Nanobody replacements at a helix and loop site on PP_5221

This site on the UPF0178 protein PP_5221 asks a binder to match unlike surfaces: a helical face with exposed hydrocarbon side chains, charged residues around it, and a glycine-rich stretch that offers mostly backbone. The binder is a nanobody, numbered sequentially rather than by an antibody scheme. All structures and outcomes here are computed, and none has been confirmed by experiment.

Target sequence: MRVWIDADACPKAAKDLIVKFALKRKFEVVMVAGQAVAKPAFAIVRLIVVPSGMDAADDYIVEHAVPGELVICSDVPLADRLVKKGVAALDPRGREFDERNMGDRLAARNLFTELREQGQVGGGQAAYGEREKQAFANALDRIIARLSKG

Starting nanobody: DVQLVESGGGLVHPGGSLRLSCAASGRTGSLVGWGWFRQAPGKDREFVAAIILIFGDTYYADSVQGRFTISRDNDKNSVYLQMNSLKPEDTAVYYCAAYLADRSSRDGAIITYWGRGTQVTVSS

The two are predicted to dock like this:
Amino acid sequence: MRVWIDADACPKAAKDLIVKFALKRKFEVVMVAGQAVAKPAFAIVRLIVVPSGMDAADDYIVEHAVPGELVICSDVPLADRLVKKGVAALDPRGREFDERNMGDRLAARNLFTELREQGQVGGGQAAYGEREKQAFANALDRIIARLSKG
Amino acid sequence: DVQLVESGGGLVHPGGSLRLSCAASGRTGSLVGWGWFRQAPGKDREFVAAIILIFGDTYYADSVQGRFTISRDNDKNSVYLQMNSLKPEDTAVYYCAAYLADRSSRDGAIITYWGRGTQVTVSS
Repeated sequence: MRVWIDADACPKAAKDLIVKFALKRKFEVVMVAGQAVAKPAFAIVRLIVVPSGMDAADDYIVEHAVPGELVICSDVPLADRLVKKGVAALDPRGREFDERNMGDRLAARNLFTELREQGQVGGGQAAYGEREKQAFANALDRIIARLSKG
Repeated sequence: DVQLVESGGGLVHPGGSLRLSCAASGRTGSLVGWGWFRQAPGKDREFVAAIILIFGDTYYADSVQGRFTISRDNDKNSVYLQMNSLKPEDTAVYYCAAYLADRSSRDGAIITYWGRGTQVTVSS
């Protein structure tokens, strides 16, 4: 079982938690990036650098991730593609994507875009602190346990 | 269909505070966000604040940043606007907006419902 990370879009704190879980639970981590980035020096952590191009990292993940695996992503269109092929998807704030909530997640993203286009938003996102890290850790633990039983 | 009921408006002196409330009833299962807007006489309706319910992200117009706070109570299907350090230029009718996902489509379309408004008057 593998866990995939879009390394360019994932908070460092979330990446650190994933690696910590991987060392404890003994699963492979595959980091995918558009250009070379630092990776943890562990055999179970791999870095794949994809050729440049629009959404090349997303396309690589969708092409290679299979049912029974997990992708950590915050991009709603990417998560939609993954869920449609039966691949688990979790955002760094601890919310698992599924078919039933995908429409609402897309609507929420579109609402943000609409408000931004009207000049309404100054760009403040909620902080990523200890509460968010704990929520992510709890969700990660639950999902890894679920996928390991299969 | 969703019905919105605002409350909490009134007359207050400059520097005072008010708390606006808006409760939604009806088919609220696809609610994805709330907004507050205001309209002063002779002016266009303008954005005040919004909250996107996924992760609780909040947004404010520059003119109210640091003075107004949007919050929600999901159990009561309600949104609030705490208004502190009120100024005469905050005088307006304040409108609640509820944003729902249009689940009849798969493209993330939004249906917006509006309240009738509540008057806020700030004067000495």

Each variant is built on and compared with the template, the best design so far. Replacements are always in the binder.

D57R+Y99D is predicted to push binding sharply downward, leaving no reliable pose. In the template, CDR2's D57 only grazes target A126, while CDR3's Y99 rests on target L111. Putting a carboxylate against leucine may be costly, but the two replacements cannot be separated.

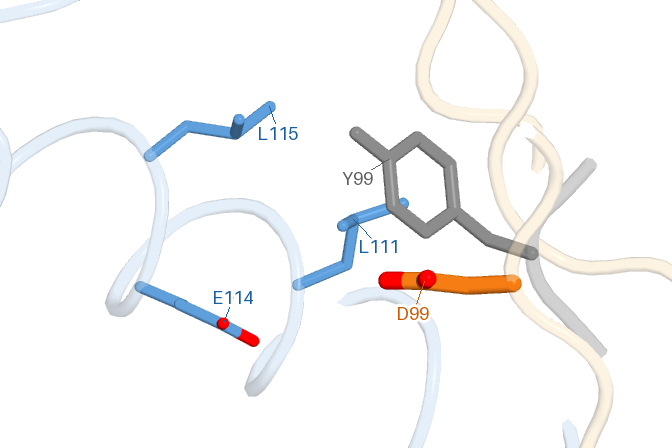
Y99D is laid onto the template's pose near target L111, E114 and L115, with the old side chain gray, the new one orange and target residues blue. Only one of the repeated predictions is pictured each time, with dashes for its possible hydrogen bonds; only those that persist from model to model count as bonds in the text.

If I54L+Y59P is introduced, binding is expected to stay about the same. Both sit in CDR2. Leucine keeps the contacts with target R105 and A108 but drops D104, and proline gives up tyrosine's packing on target F112 and V121. New contacts elsewhere, with target L111 and L115, may compensate.

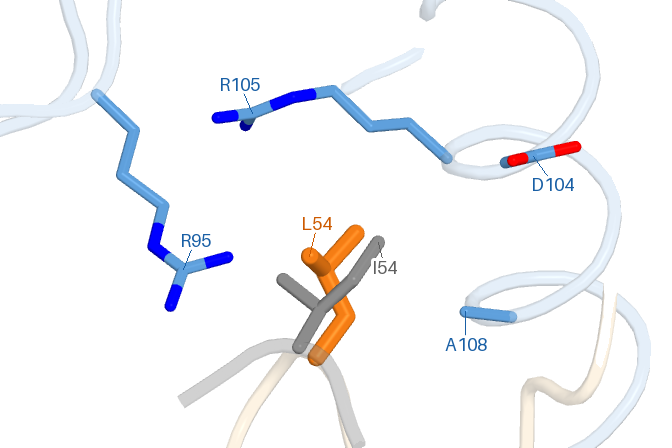
I54L is shown with target R95, D104, R105 and A108.

The I54V+D107V variant's affinity is estimated to be close to the template's. The shorter valine at 54 still reaches target D104, R105 and A108. In CDR3, position 107 keeps its hydrogen bond to target N110, which involves backbone and evidently does not need aspartate.

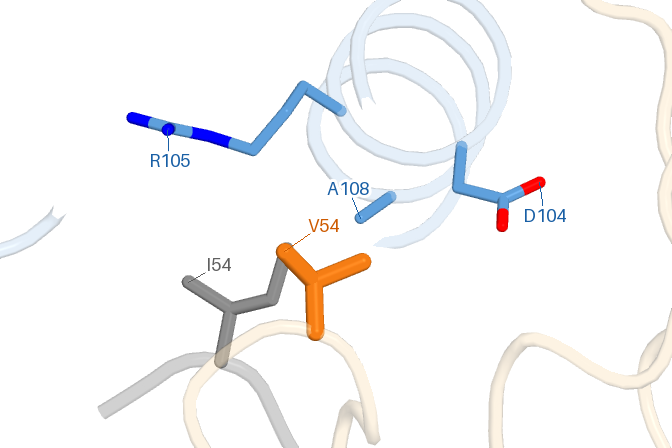
I54V is shown with target D104, R105 and A108.

F55N+A109G leaves predicted binding essentially unmoved. The F55 ring in CDR2 lies against target R95, which asparagine only brushes. CDR3's position 109 is marginal before and after, so neither original side chain seems essential.

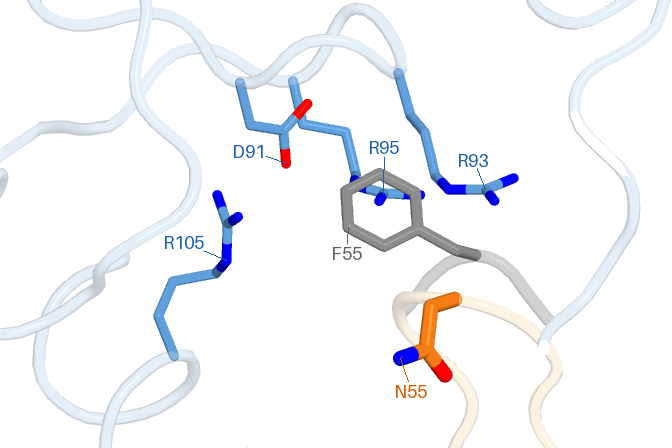
F55N is shown with target D91, R93, R95 and R105.

With Y59A, modelled binding stays about the same. Alanine retains target V121 and loses F112, while binder F47, I52 and I110 gain contacts on target L115 or L111. The ring appears dispensable here.

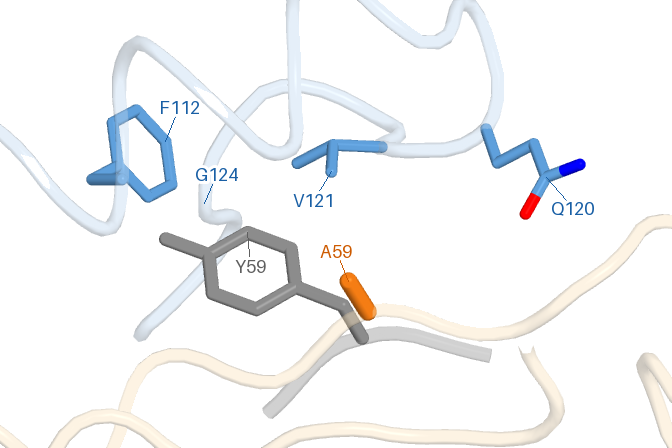
Y59A is shown with target F112, Q120, V121 and G124.

Estimated affinity for I54W is close to the template's. Tryptophan trades target D104 and A108 for packing and a backbone hydrogen bond at R95, and keeps R105. The position accommodates bulk without profiting from it.

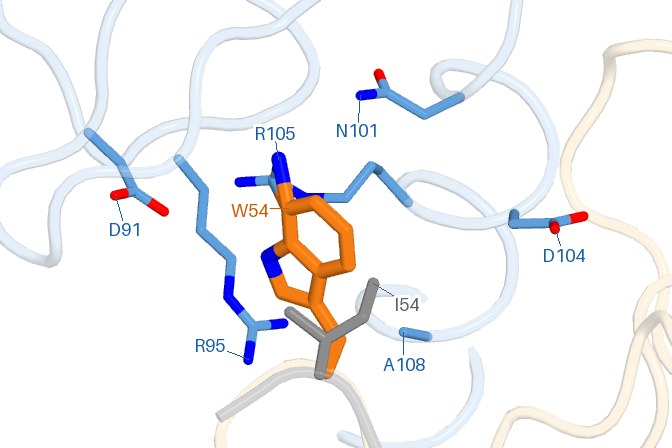
I54W is shown with target R95, D104, R105 and A108.

Basically, F55G+D57S moves predicted binding nowhere. Glycine gives up most of the contact with target R95, and serine loses aspartate's faint touch on target A126. Neither original side chain seems to contribute much.

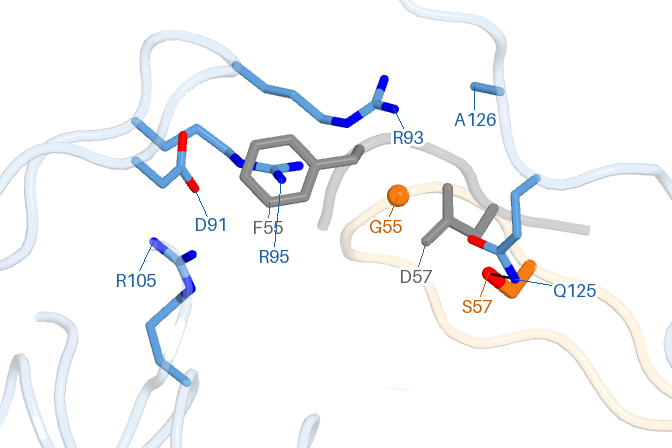
F55G+D57S is shown with target R93, R95, Q125 and A126.

If G33E+Y99F is introduced, binding is expected to weaken greatly, and no dependable pose emerges. CDR1's G33 lies just beside target L111, where Y99 packs. Phenylalanine removes only a hydroxyl, so a bulky, charged glutamate is the likelier cause, though the pair does not prove it.

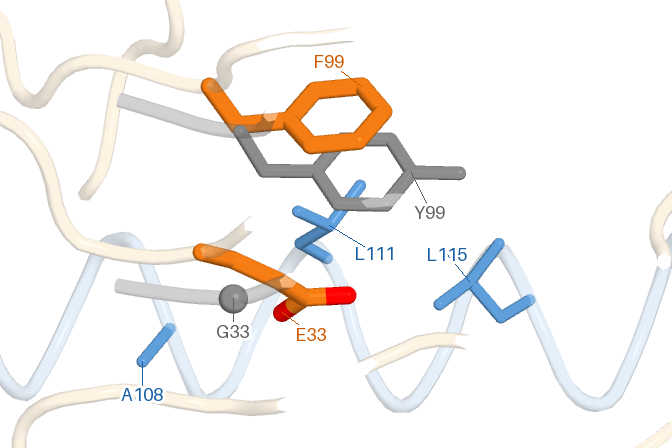
G33E+Y99F is shown with target A108, L111 and L115.

The F55L+D107T variant's estimated affinity is near the template's. Leucine packs on target R93 as well as R95, while threonine lets the bond to target N110 fade to a light touch. Neither arginine's charge gains a partner.

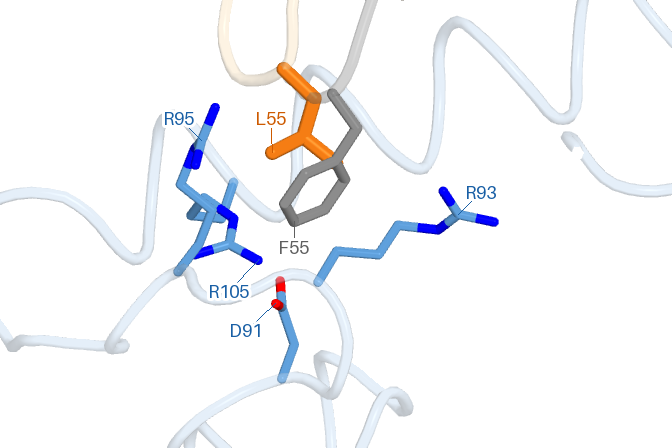
F55L is shown with target D91, R93, R95 and R105.

F55D+D107T pushes predicted binding upward and becomes the template. Aspartate replaces ring packing with a salt bridge to target R95, and T107 again only skims target N110. The previous variant also carries D107T, so the difference points to D55, plausibly because a negative charge suits this arginine-rich patch. Binder F47 and A50 also settle onto target L115.

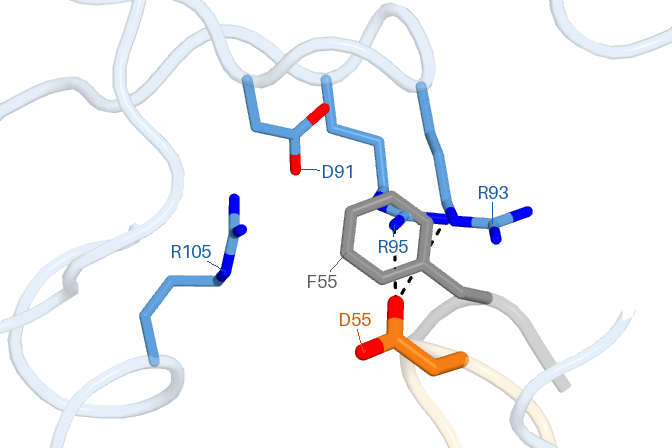
F55D is shown with target D91, R93, R95 and R105.

With D57Y+R103N, binding is expected to improve, and both replacements are carried forward. D57, which by now hydrogen-bonds to target Q125, gives way to a ring that packs on Q125 and F112. In CDR3, N103 swaps arginine's salt bridge with target D104 for a hydrogen bond and packs on target G103. Covering F112 is a plausible benefit, but neither replacement is tested alone.

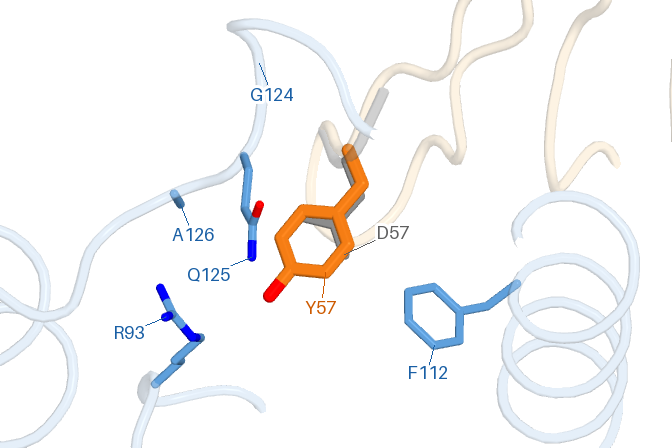
D57Y is shown with target R93, F112, G124 and Q125.

The T58Q+Y59D variant's affinity is estimated to be lower than the template's. CDR2's T58 pairs backbone to backbone with target G122 and hydrogen-bonds to the backbone of G124, whereas glutamine holds neither. Aspartate largely abandons Y59's packing on target F112, L115, R116 and V121. Binder Y60 also loses its backbone bond to target Q120, suggesting that this edge of the interface peels away.

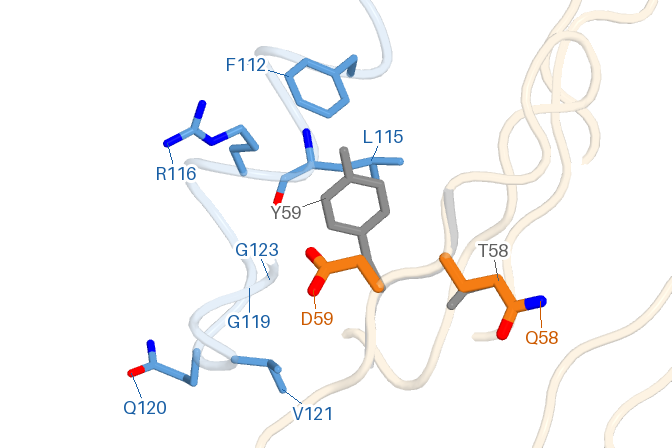
T58Q+Y59D is shown with target F112, L115, R116, V121 and G123.

T58R+A101T pushes modelled binding downward. Arginine, like glutamine, loses the bonds to target G122 and G124, while CDR3's position 101 shifts from target D104 to A107. Both variants that lengthen residue 58 lose these contacts, which suggests that compact threonine fits the glycine-rich stretch, although each has a second replacement.

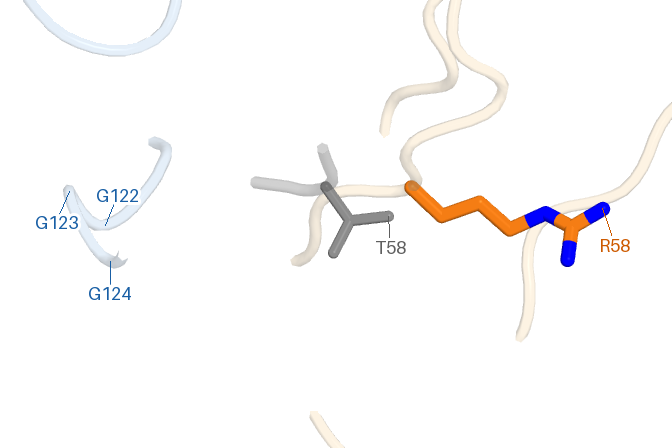
T58R is shown with target G122, G123 and G124.

If Y59V is introduced, binding is expected to improve, and this variant becomes the template. Valine keeps target L115 and R116, releases F112 and V121, and adds G119. Binder D55 and G56 gain backbone pairing with target Q125 and G124. A small branched side chain may let CDR2 lie closer to this stretch. Alanine, and proline in a pair, bring no gain in the starting design, so either shape or the changed surroundings may matter.

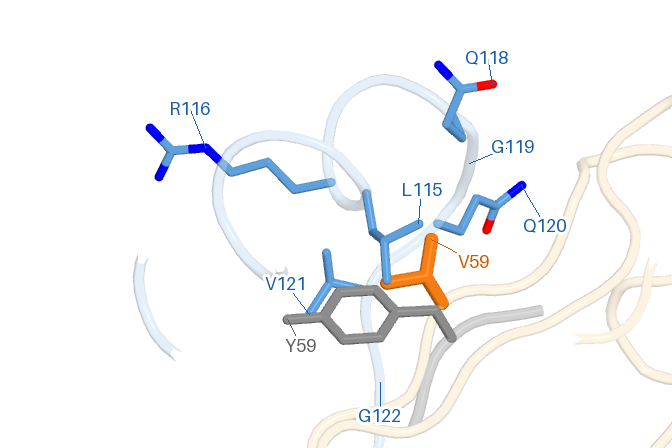
Y59V is shown with target L115, R116, G119 and V121.

Estimated affinity for V32F+I54V is far below the template's. In CDR1, phenylalanine adds target L111 to valine's contacts with D104, A107 and A108, but the pose shifts. V54 loses a backbone bond to target R95 and most contact with R105. Because I54V is tolerated earlier, crowding by the ring is the likelier cause, though the template has since changed. The D55 salt bridge to target R95, absent from the current template, returns without rescuing the variant.

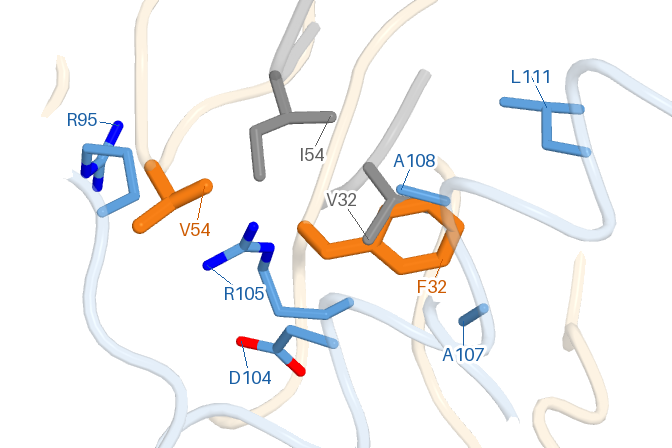
V32F+I54V is shown with target R95, D104, R105, A107, A108 and L111.

G33H pushes predicted binding steeply downward, with no credible pose remaining. This single replacement puts a ring where glycine just grazes target L111. Together with the glutamate variant, it suggests there is little room for a side chain.

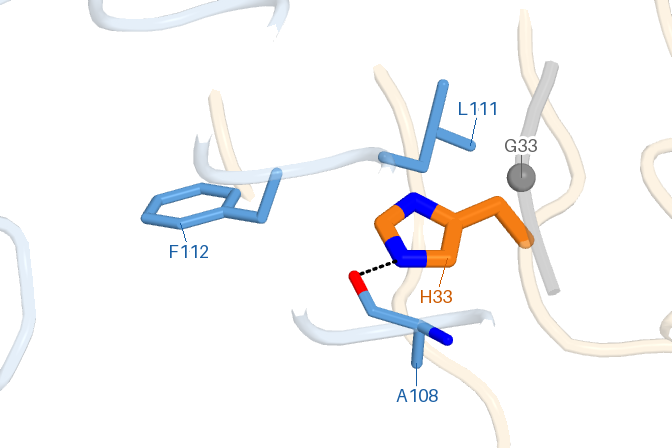
G33H is shown with target A108, L111 and F112.

The best design overall carries F55D+D57Y+Y59V+R103N+D107T. It is predicted to bind far better than the start, with moderate confidence in the modelled interface.

Final nanobody: DVQLVESGGGLVHPGGSLRLSCAASGRTGSLVGWGWFRQAPGKDREFVAAIILIDGYTVYADSVQGRFTISRDNDKNSVYLQMNSLKPEDTAVYYCAAYLADNSSRTGAIITYWGRGTQVTVSS

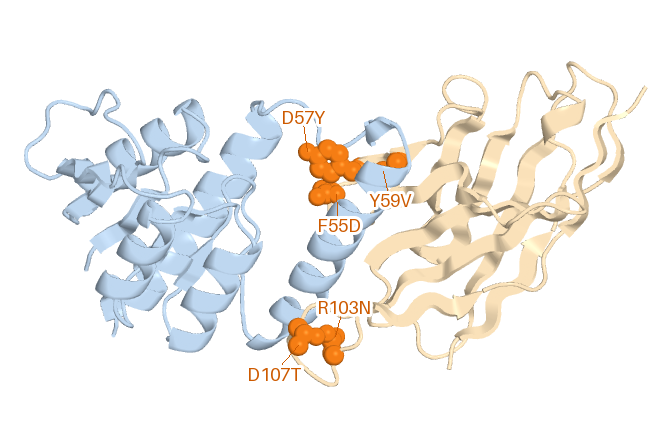
The whole final complex is shown with the target pale blue, the binder pale orange and side chains that differ from the start as orange spheres.

The predictions favor a close hydrophobic fit over target A107, A108, L111, F112 and L115, supplied by binder V32, F47, A50, I52, Y57, Y99 and I110. They also favor backbone pairing from binder D55, G56, T58 and Y60 to the target stretch between Q120 and Q125, with threonine at 58 and a compact hydrophobic valine at 59. Aspartate is preferred at 55, near the target's arginines, although its salt bridge does not persist. In CDR3, neutral N103 suffices against target D104, and R106, never varied, forms salt bridges with target D80 and E99. Positions 54 and 107 appear more forgiving. The clearest thing to avoid is bulk at 33. On the weaker evidence of paired replacements, the predictions also disfavor a ring at 32, long side chains at 58, and aspartate at 59 or 99.